# Reading a minibinder interface on a bacterial HIT domain protein

The starting design is an 85-residue minibinder that lays three strands against a helix and the following loop of its target, a bacterial HIT domain-containing protein. Nothing here comes from an experiment: all structures and effects on binding are a model's predictions.

Target sequence: MAELPLDPRLAADCHLLGRLATTRLLLRNDQRLPWFLLVPATAAVEVCDLEPAAQQALWAQVNEVALLVRTLFPVDKLNVAAIGNVVRQLHLHVVGRRHDDYAWPGVVWGLPGAEAYPAAALARIRAAVAAHLGDRFVVAGL

Starting design: MKRERYAEVGINPEADKLAAEYRKRKGRKELTEEELEEIRDIVIERIKKRFEKKGKEDVELLLAEIVDEPEGVALAYVFSYRKRR

On the binder's first strand, R5 reaches the point where the target helix gives way to loop, A7 rests on target A127, and V9 meets target R124. On the second, L62 touches target V139, L63 touches target R126 and V139, E65 lies on target A123, and V67 on target A119. The third strand sets A76 against target A123, and V78 against target A127 and A130.

## R to H at position 5

Q: Binder R5 hydrogen-bonds to the backbone of target A130, G134 and F137 and rests against A131 and G134. What happens with histidine here?

A: Predicted affinity decreases, and R5 stays. The model finds no reliable placement for this variant. Histidine is probably too short to reach the several backbone groups that arginine engages at once.

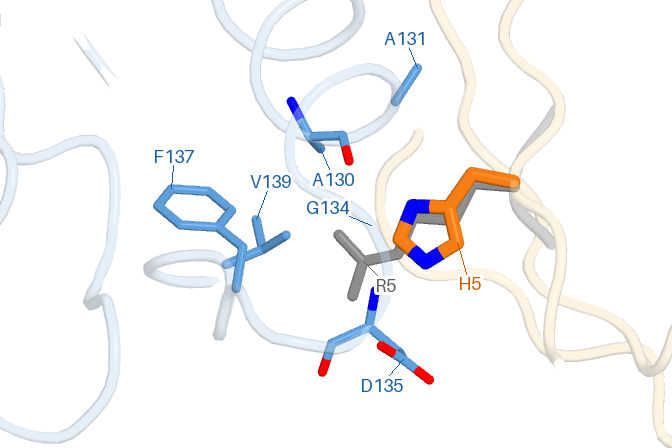
R to H at position 5, with the old side chain in gray, the new one in orange, and target A130, A131, G134, D135, F137 and V139 in blue. Here and below, any dashes link polar atoms that lie close in one sampled model; the description keeps to bonds found in a majority of the models.

## E to K at position 33

Q: E33, on the binder's second helix, has no lasting contact with the target. What does reversing its charge do?

A: Predicted binding is about the same, and the change is not kept. Lysine makes no steady contact either, which likely explains the indifference.

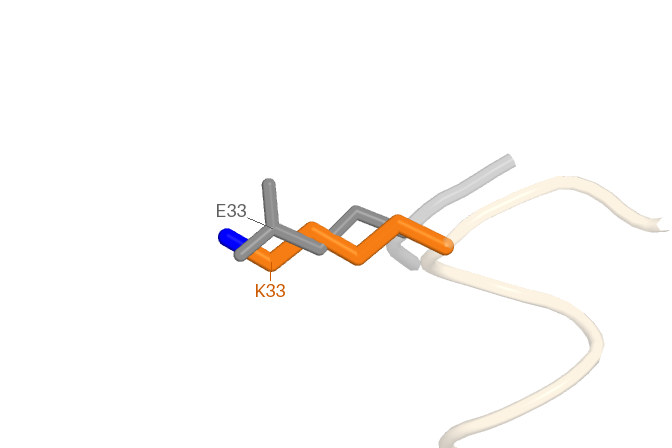
E to K at position 33, with no target residue near enough to draw.

## R to Y at position 5

Q: How does tyrosine fare in place of binder R5, with its bonds to the backbone of target A130, G134 and F137?

A: The variant underperforms in silico, so the starting design remains the running best. Its bound position is uncertain. A rigid ring with one hydroxyl presumably cannot copy arginine's spread of hydrogen-bond donors.

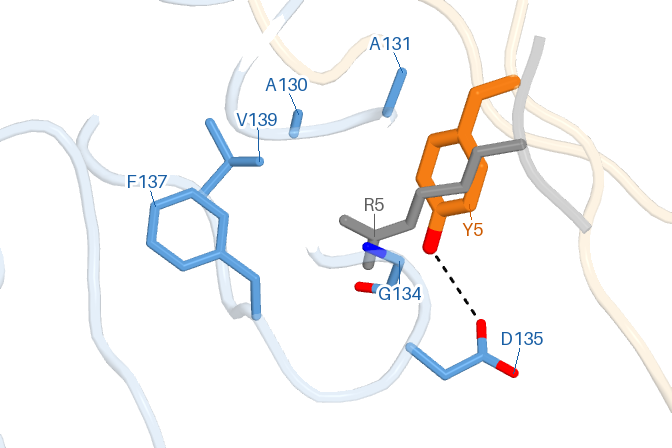
R to Y at position 5, beside target A130, A131, G134, D135, F137 and V139.

## L to V at position 62

Q: Binder L62, on the second strand, leans on V139 in the target's loop. What follows from shortening it to valine?

A: Predicted affinity increases, and this variant becomes the running best. V62 still touches target V139, while neighbouring binder L63 gains a contact with target A127. Valine branches close to the backbone and suits strands, so it may let this strand settle better against the helix.

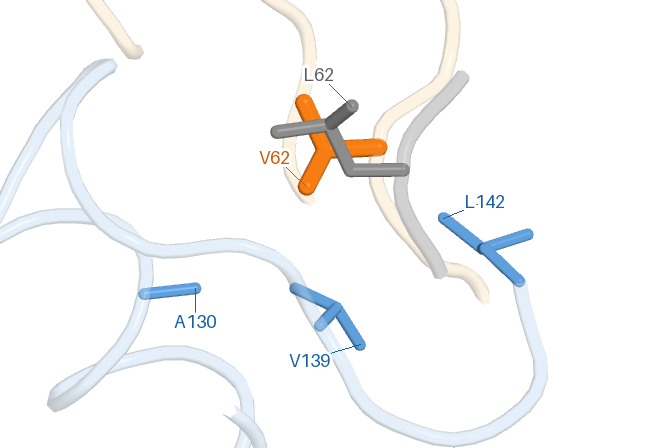
L to V at position 62, with target A130, V139 and L142.

## E to K at position 33, alongside V62

Q: Binder E33 still has no steady partner on the target. Does lysine matter now that V62 is present?

A: The prediction hardly moves, and E33 is retained. K33 also stays out of the interface.

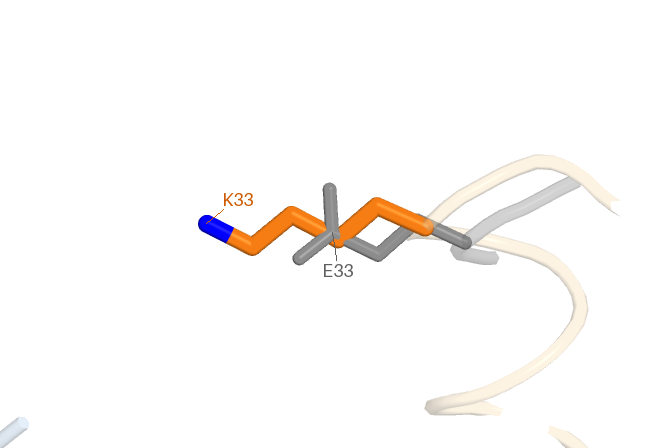
E to K at position 33, with no target residue within drawing range.

## R to M at position 5

Q: In the running best, binder R5 adds a salt bridge with target D135 to its backbone bonds. What does the long, flexible methionine do here?

A: It is predicted to weaken binding greatly and is dropped. No dependable bound structure emerges. Methionine has neither charge nor side-chain hydrogen-bond donors, which suggests that length alone is not enough.

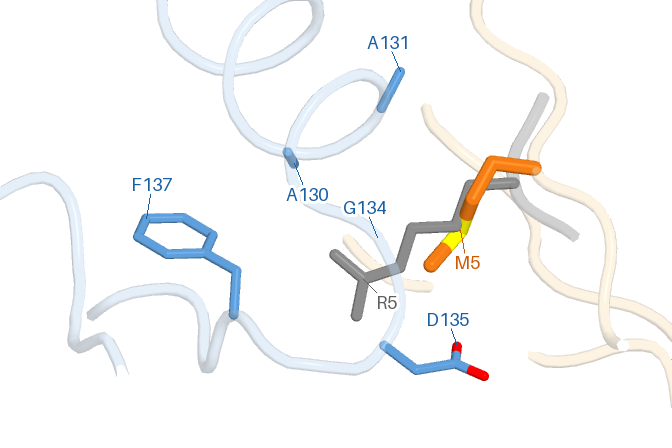
R to M at position 5, near target A130, A131, G134, D135 and F137.

## E to N at position 69

Q: Binder E69, on the second strand, touches target A120. What is the effect of the shorter, neutral asparagine?

A: The change is expected to hurt, so E69 stays. The model cannot dock the variant with confidence, leaving the cause open. Lost reach toward A120 could contribute, as could lost attraction to nearby target R124.

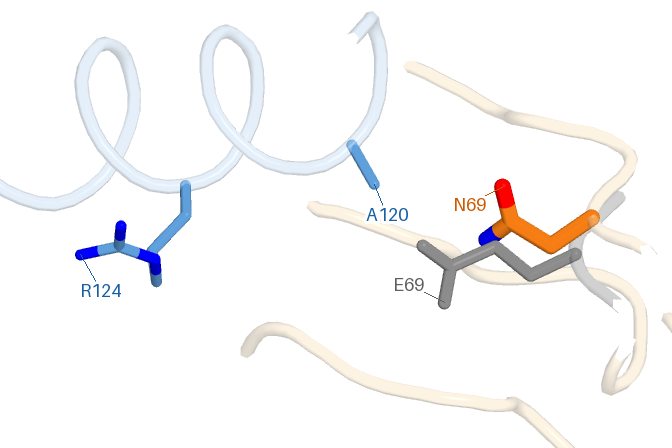
E to N at position 69, with target A120 and R124.

## E to D at position 65

Q: Binder E65 lies on target A123 and, in the running best, forms a salt bridge with target R126. What if it becomes aspartate, one carbon shorter?

A: Predicted affinity holds roughly level, and the running best keeps E65. D65 retains the A123 contact but loses the salt bridge. That pairing apparently adds little, as is common where water competes for surface charges.

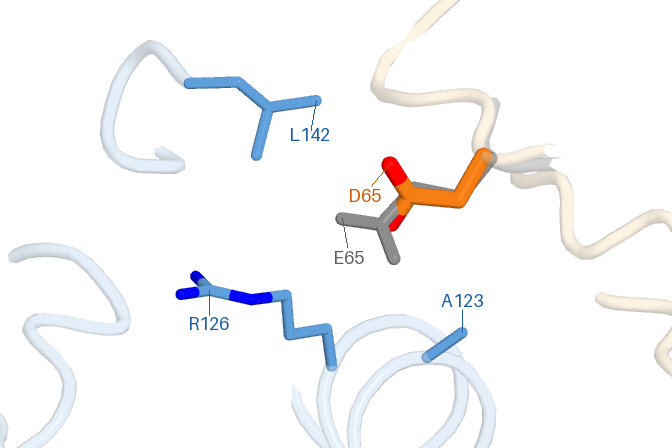
E to D at position 65, with target A123, R126 and L142.

## V to S at position 9

Q: Binder V9, on the first strand, sits against target R124. How does a small, polar serine compare?

A: Predicted affinity increases sharply, and S9 joins V62 in the running best. Serine touches the same residue, so the contacts do not explain the size of the gain. One possibility is that a hydroxyl suits the charged arginine better than valine's methyl groups do.

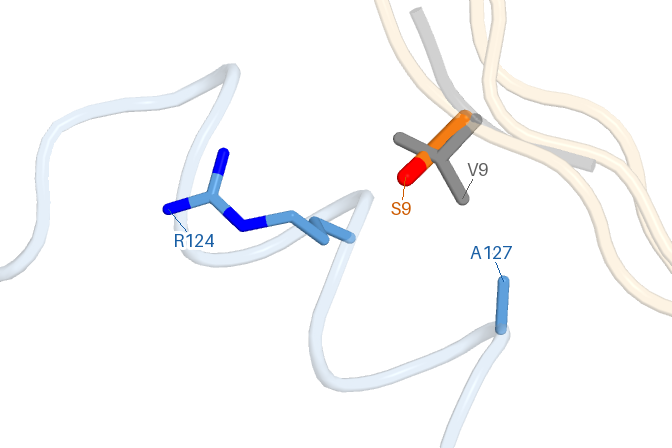
V to S at position 9, with target R124 and A127.

## Y to F at position 77

Q: Binder Y77, on the third strand, only grazes target A127. What comes of removing its hydroxyl to give phenylalanine?

A: The two designs perform alike in silico, and Y77 remains. F77 is just as marginal to the interface, so the hydroxyl seems unimportant for binding. Elsewhere, binder R5 picks up packing against target D135, without evident benefit.

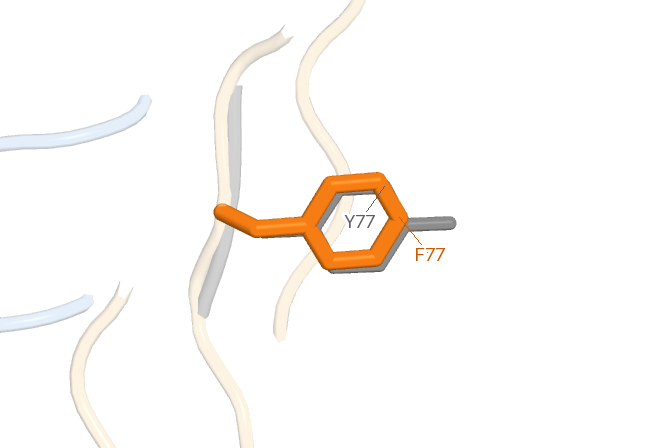
Y to F at position 77, with no target residue close enough to show.

## E to K at position 33, alongside S9 and V62

Q: With S9 also in place, binder E33 still lacks a regular target contact. What does lysine do in this setting?

A: It is expected neither to help nor to hurt, and is left out. Neither charge engages the target from this spot.

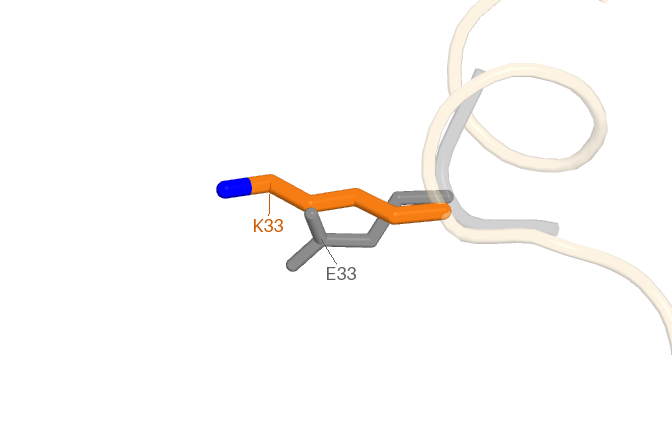
E to K at position 33, too far from the target for any of its residues to appear.

## S to H at position 80

Q: Binder S80, on the third strand, brushes target D135. What happens when a histidine ring takes its place?

A: The variant underperforms by a wide margin in silico, and S80 stays. With no trustworthy pose, the reason is a guess: the ring may crowd target D135, which also pairs with binder R5.

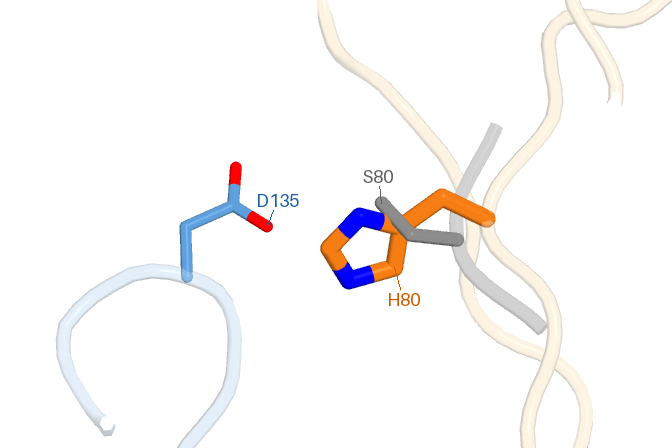
S to H at position 80, with target D135.

## A to F at position 74

Q: Binder A74, also on the third strand, makes no consistent contact with the target. What does the much larger phenylalanine do?

A: It is predicted to strengthen binding and is carried forward with S9 and V62. F74 reaches target A120 and R124. Binder S9 now hydrogen-bonds to R124, while binder V67 loses a contact with A120. The ring probably fills a gap and may steady the arginine beside the serine.

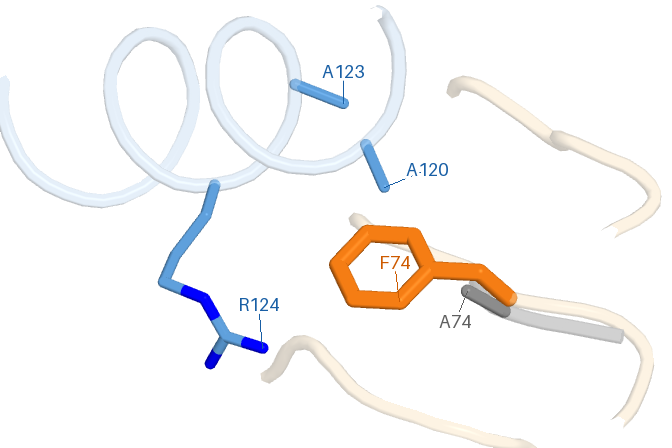
A to F at position 74, with target A120, A123 and R124.

## S to Y at position 9

Q: Binder S9 both touches target R124 and hydrogen-bonds to it. How does tyrosine, with its hydroxyl on a ring, compare?

A: Predicted binding is little changed, so S9 is kept. Y9 spreads over target R124, A127 and A128, but the hydrogen bond goes, as does the contact between binder F74 and R124. The gains and losses appear to cancel.

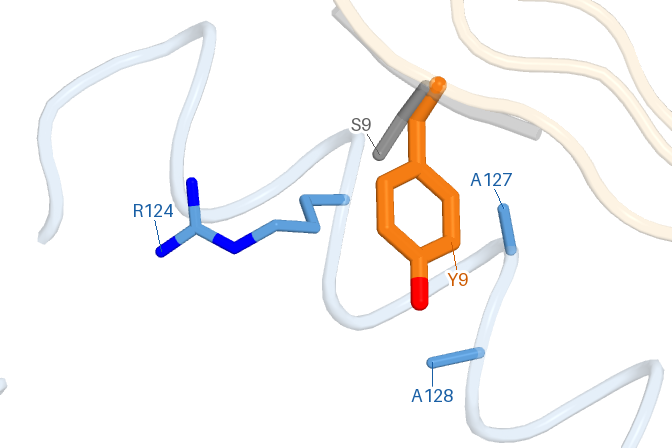
S to Y at position 9, with target R124, A127 and A128.

## R to Q at position 5

Q: Binder R5 bonds to the backbone of target A130, G134 and F137 and pairs with D135. What happens with glutamine, a neutral hydrogen-bond donor?

A: Predicted affinity decreases steeply, and the change is discarded. Q5 touches only target G134, without the hydrogen bonds or salt bridge. Binder A7 also parts from target A127, and binder V62 from target V139, suggesting that arginine helps seat the surrounding sheet.

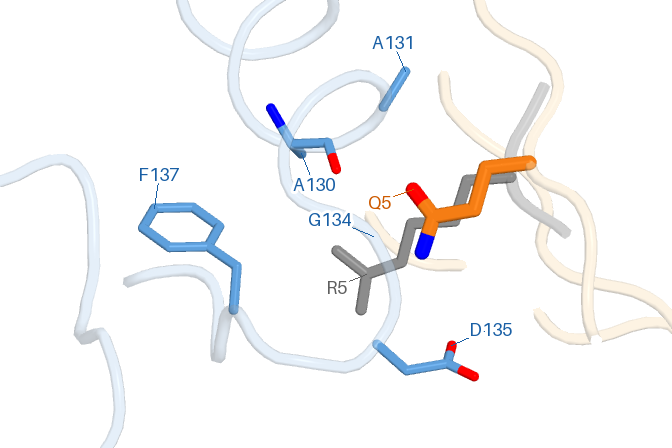
R to Q at position 5, with target A130, A131, G134, D135 and F137.

## L to M at position 63

Q: Binder L63 nestles among target R126, A127 and V139. What does unbranched methionine do there?

A: The variant roughly matches the running best in silico, and L63 stays. M63 keeps R126 and A127 but gives up V139. The site seems to allow some variation in hydrophobic shape.

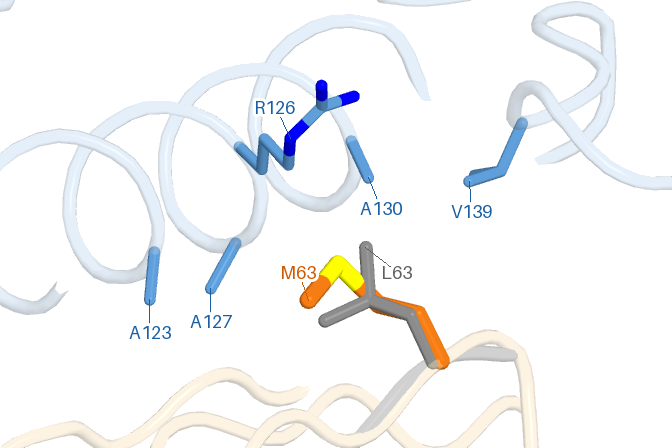
L to M at position 63, with target A123, R126, A127, A130 and V139.

## R to N at position 5

Q: What if the short amide of asparagine replaces binder R5, which holds the target backbone at A130, G134 and F137 and the charge of D135?

A: This is expected to hurt binding, and R5 is retained. N5 touches target A131 and hydrogen-bonds to its backbone. Binder F74 gains target A123 and binder V78 gains target A131, while binder A7 and V62 lose target A127 and V139, respectively. The sheet seems to shift, with new contacts that do not fully replace arginine's.

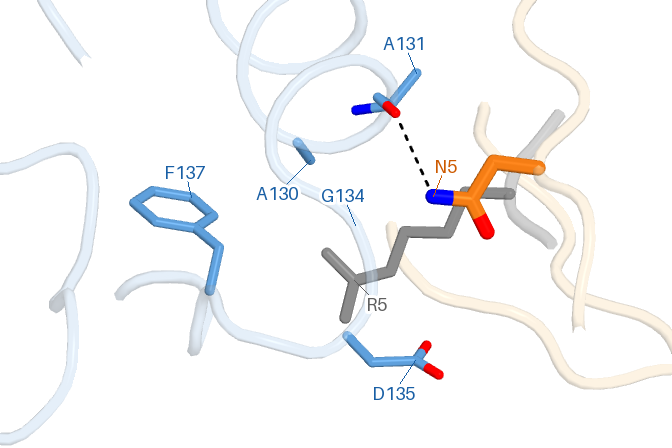
R to N at position 5, with target A130, A131, G134, D135 and F137.

## F to W at position 74

Q: Binder F74 lies against target A120 and R124. How does tryptophan's double ring fare?

A: It is predicted to weaken binding substantially, so F74 stays. W74 keeps A120 but loses R124, and the hydrogen bond from binder S9 to R124 disappears too. The bigger ring probably cannot fit the arrangement that phenylalanine supports.

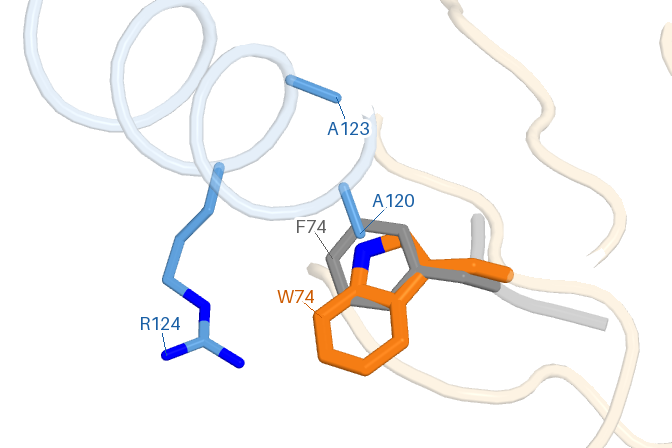
F to W at position 74, with target A120, A123 and R124.

## The design with S9, V62 and F74

The overall best design combines L to V at position 62, V to S at position 9 and A to F at position 74. It far outperforms the start in silico, and its interface is modelled with confidence.

Final design: MKRERYAESGINPEADKLAAEYRKRKGRKELTEEELEEIRDIVIERIKKRFEKKGKEDVELVLAEIVDEPEGVFLAYVFSYRKRR

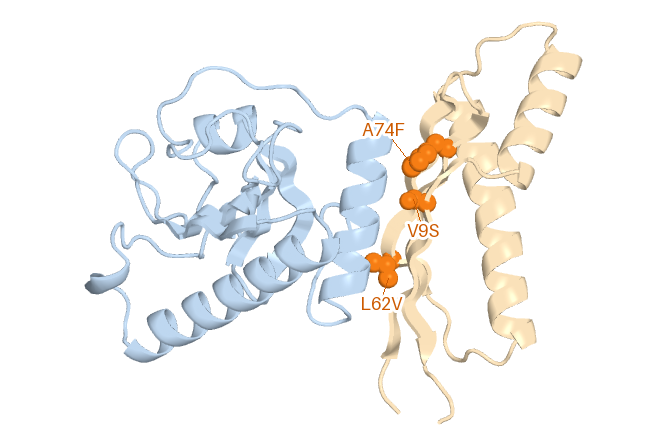
The whole final complex, with the target in pale blue, the binder in pale orange, and side chains that differ from the start as orange spheres.

## What this target wants from a binder

Where the target helix ends, the predictions favor arginine at binder position 5, bonding to the backbone of target A130, G134 and F137 and pairing with D135. Histidine, tyrosine and asparagine lower predicted affinity, and methionine and glutamine lower it greatly. In the final model, binder R3 also touches target D135 and binder S80 hydrogen-bonds to it. The small serine is strongly preferred to histidine at position 80.

Around target A120 and R124, the predictions favor phenylalanine at binder position 74, where alanine seems too small and tryptophan too large. Binder position 9 does much better with serine than with valine, and tyrosine is comparable to serine. Glutamate is preferred to asparagine at position 69.

Between these sites, nonpolar binder residues A7, L63, V67, A76 and V78 cover the alanine-rich helix, and valine is favored over leucine at position 62, against target V139. Of that nonpolar group only L63 is varied, and it tolerates methionine. Aspartate at binder position 65, phenylalanine at 77 and lysine at 33 are likewise tolerated, with no predicted gain. The changes to avoid, by these predictions, are those that remove the arginine at position 5 or add too much bulk at 74 or 80.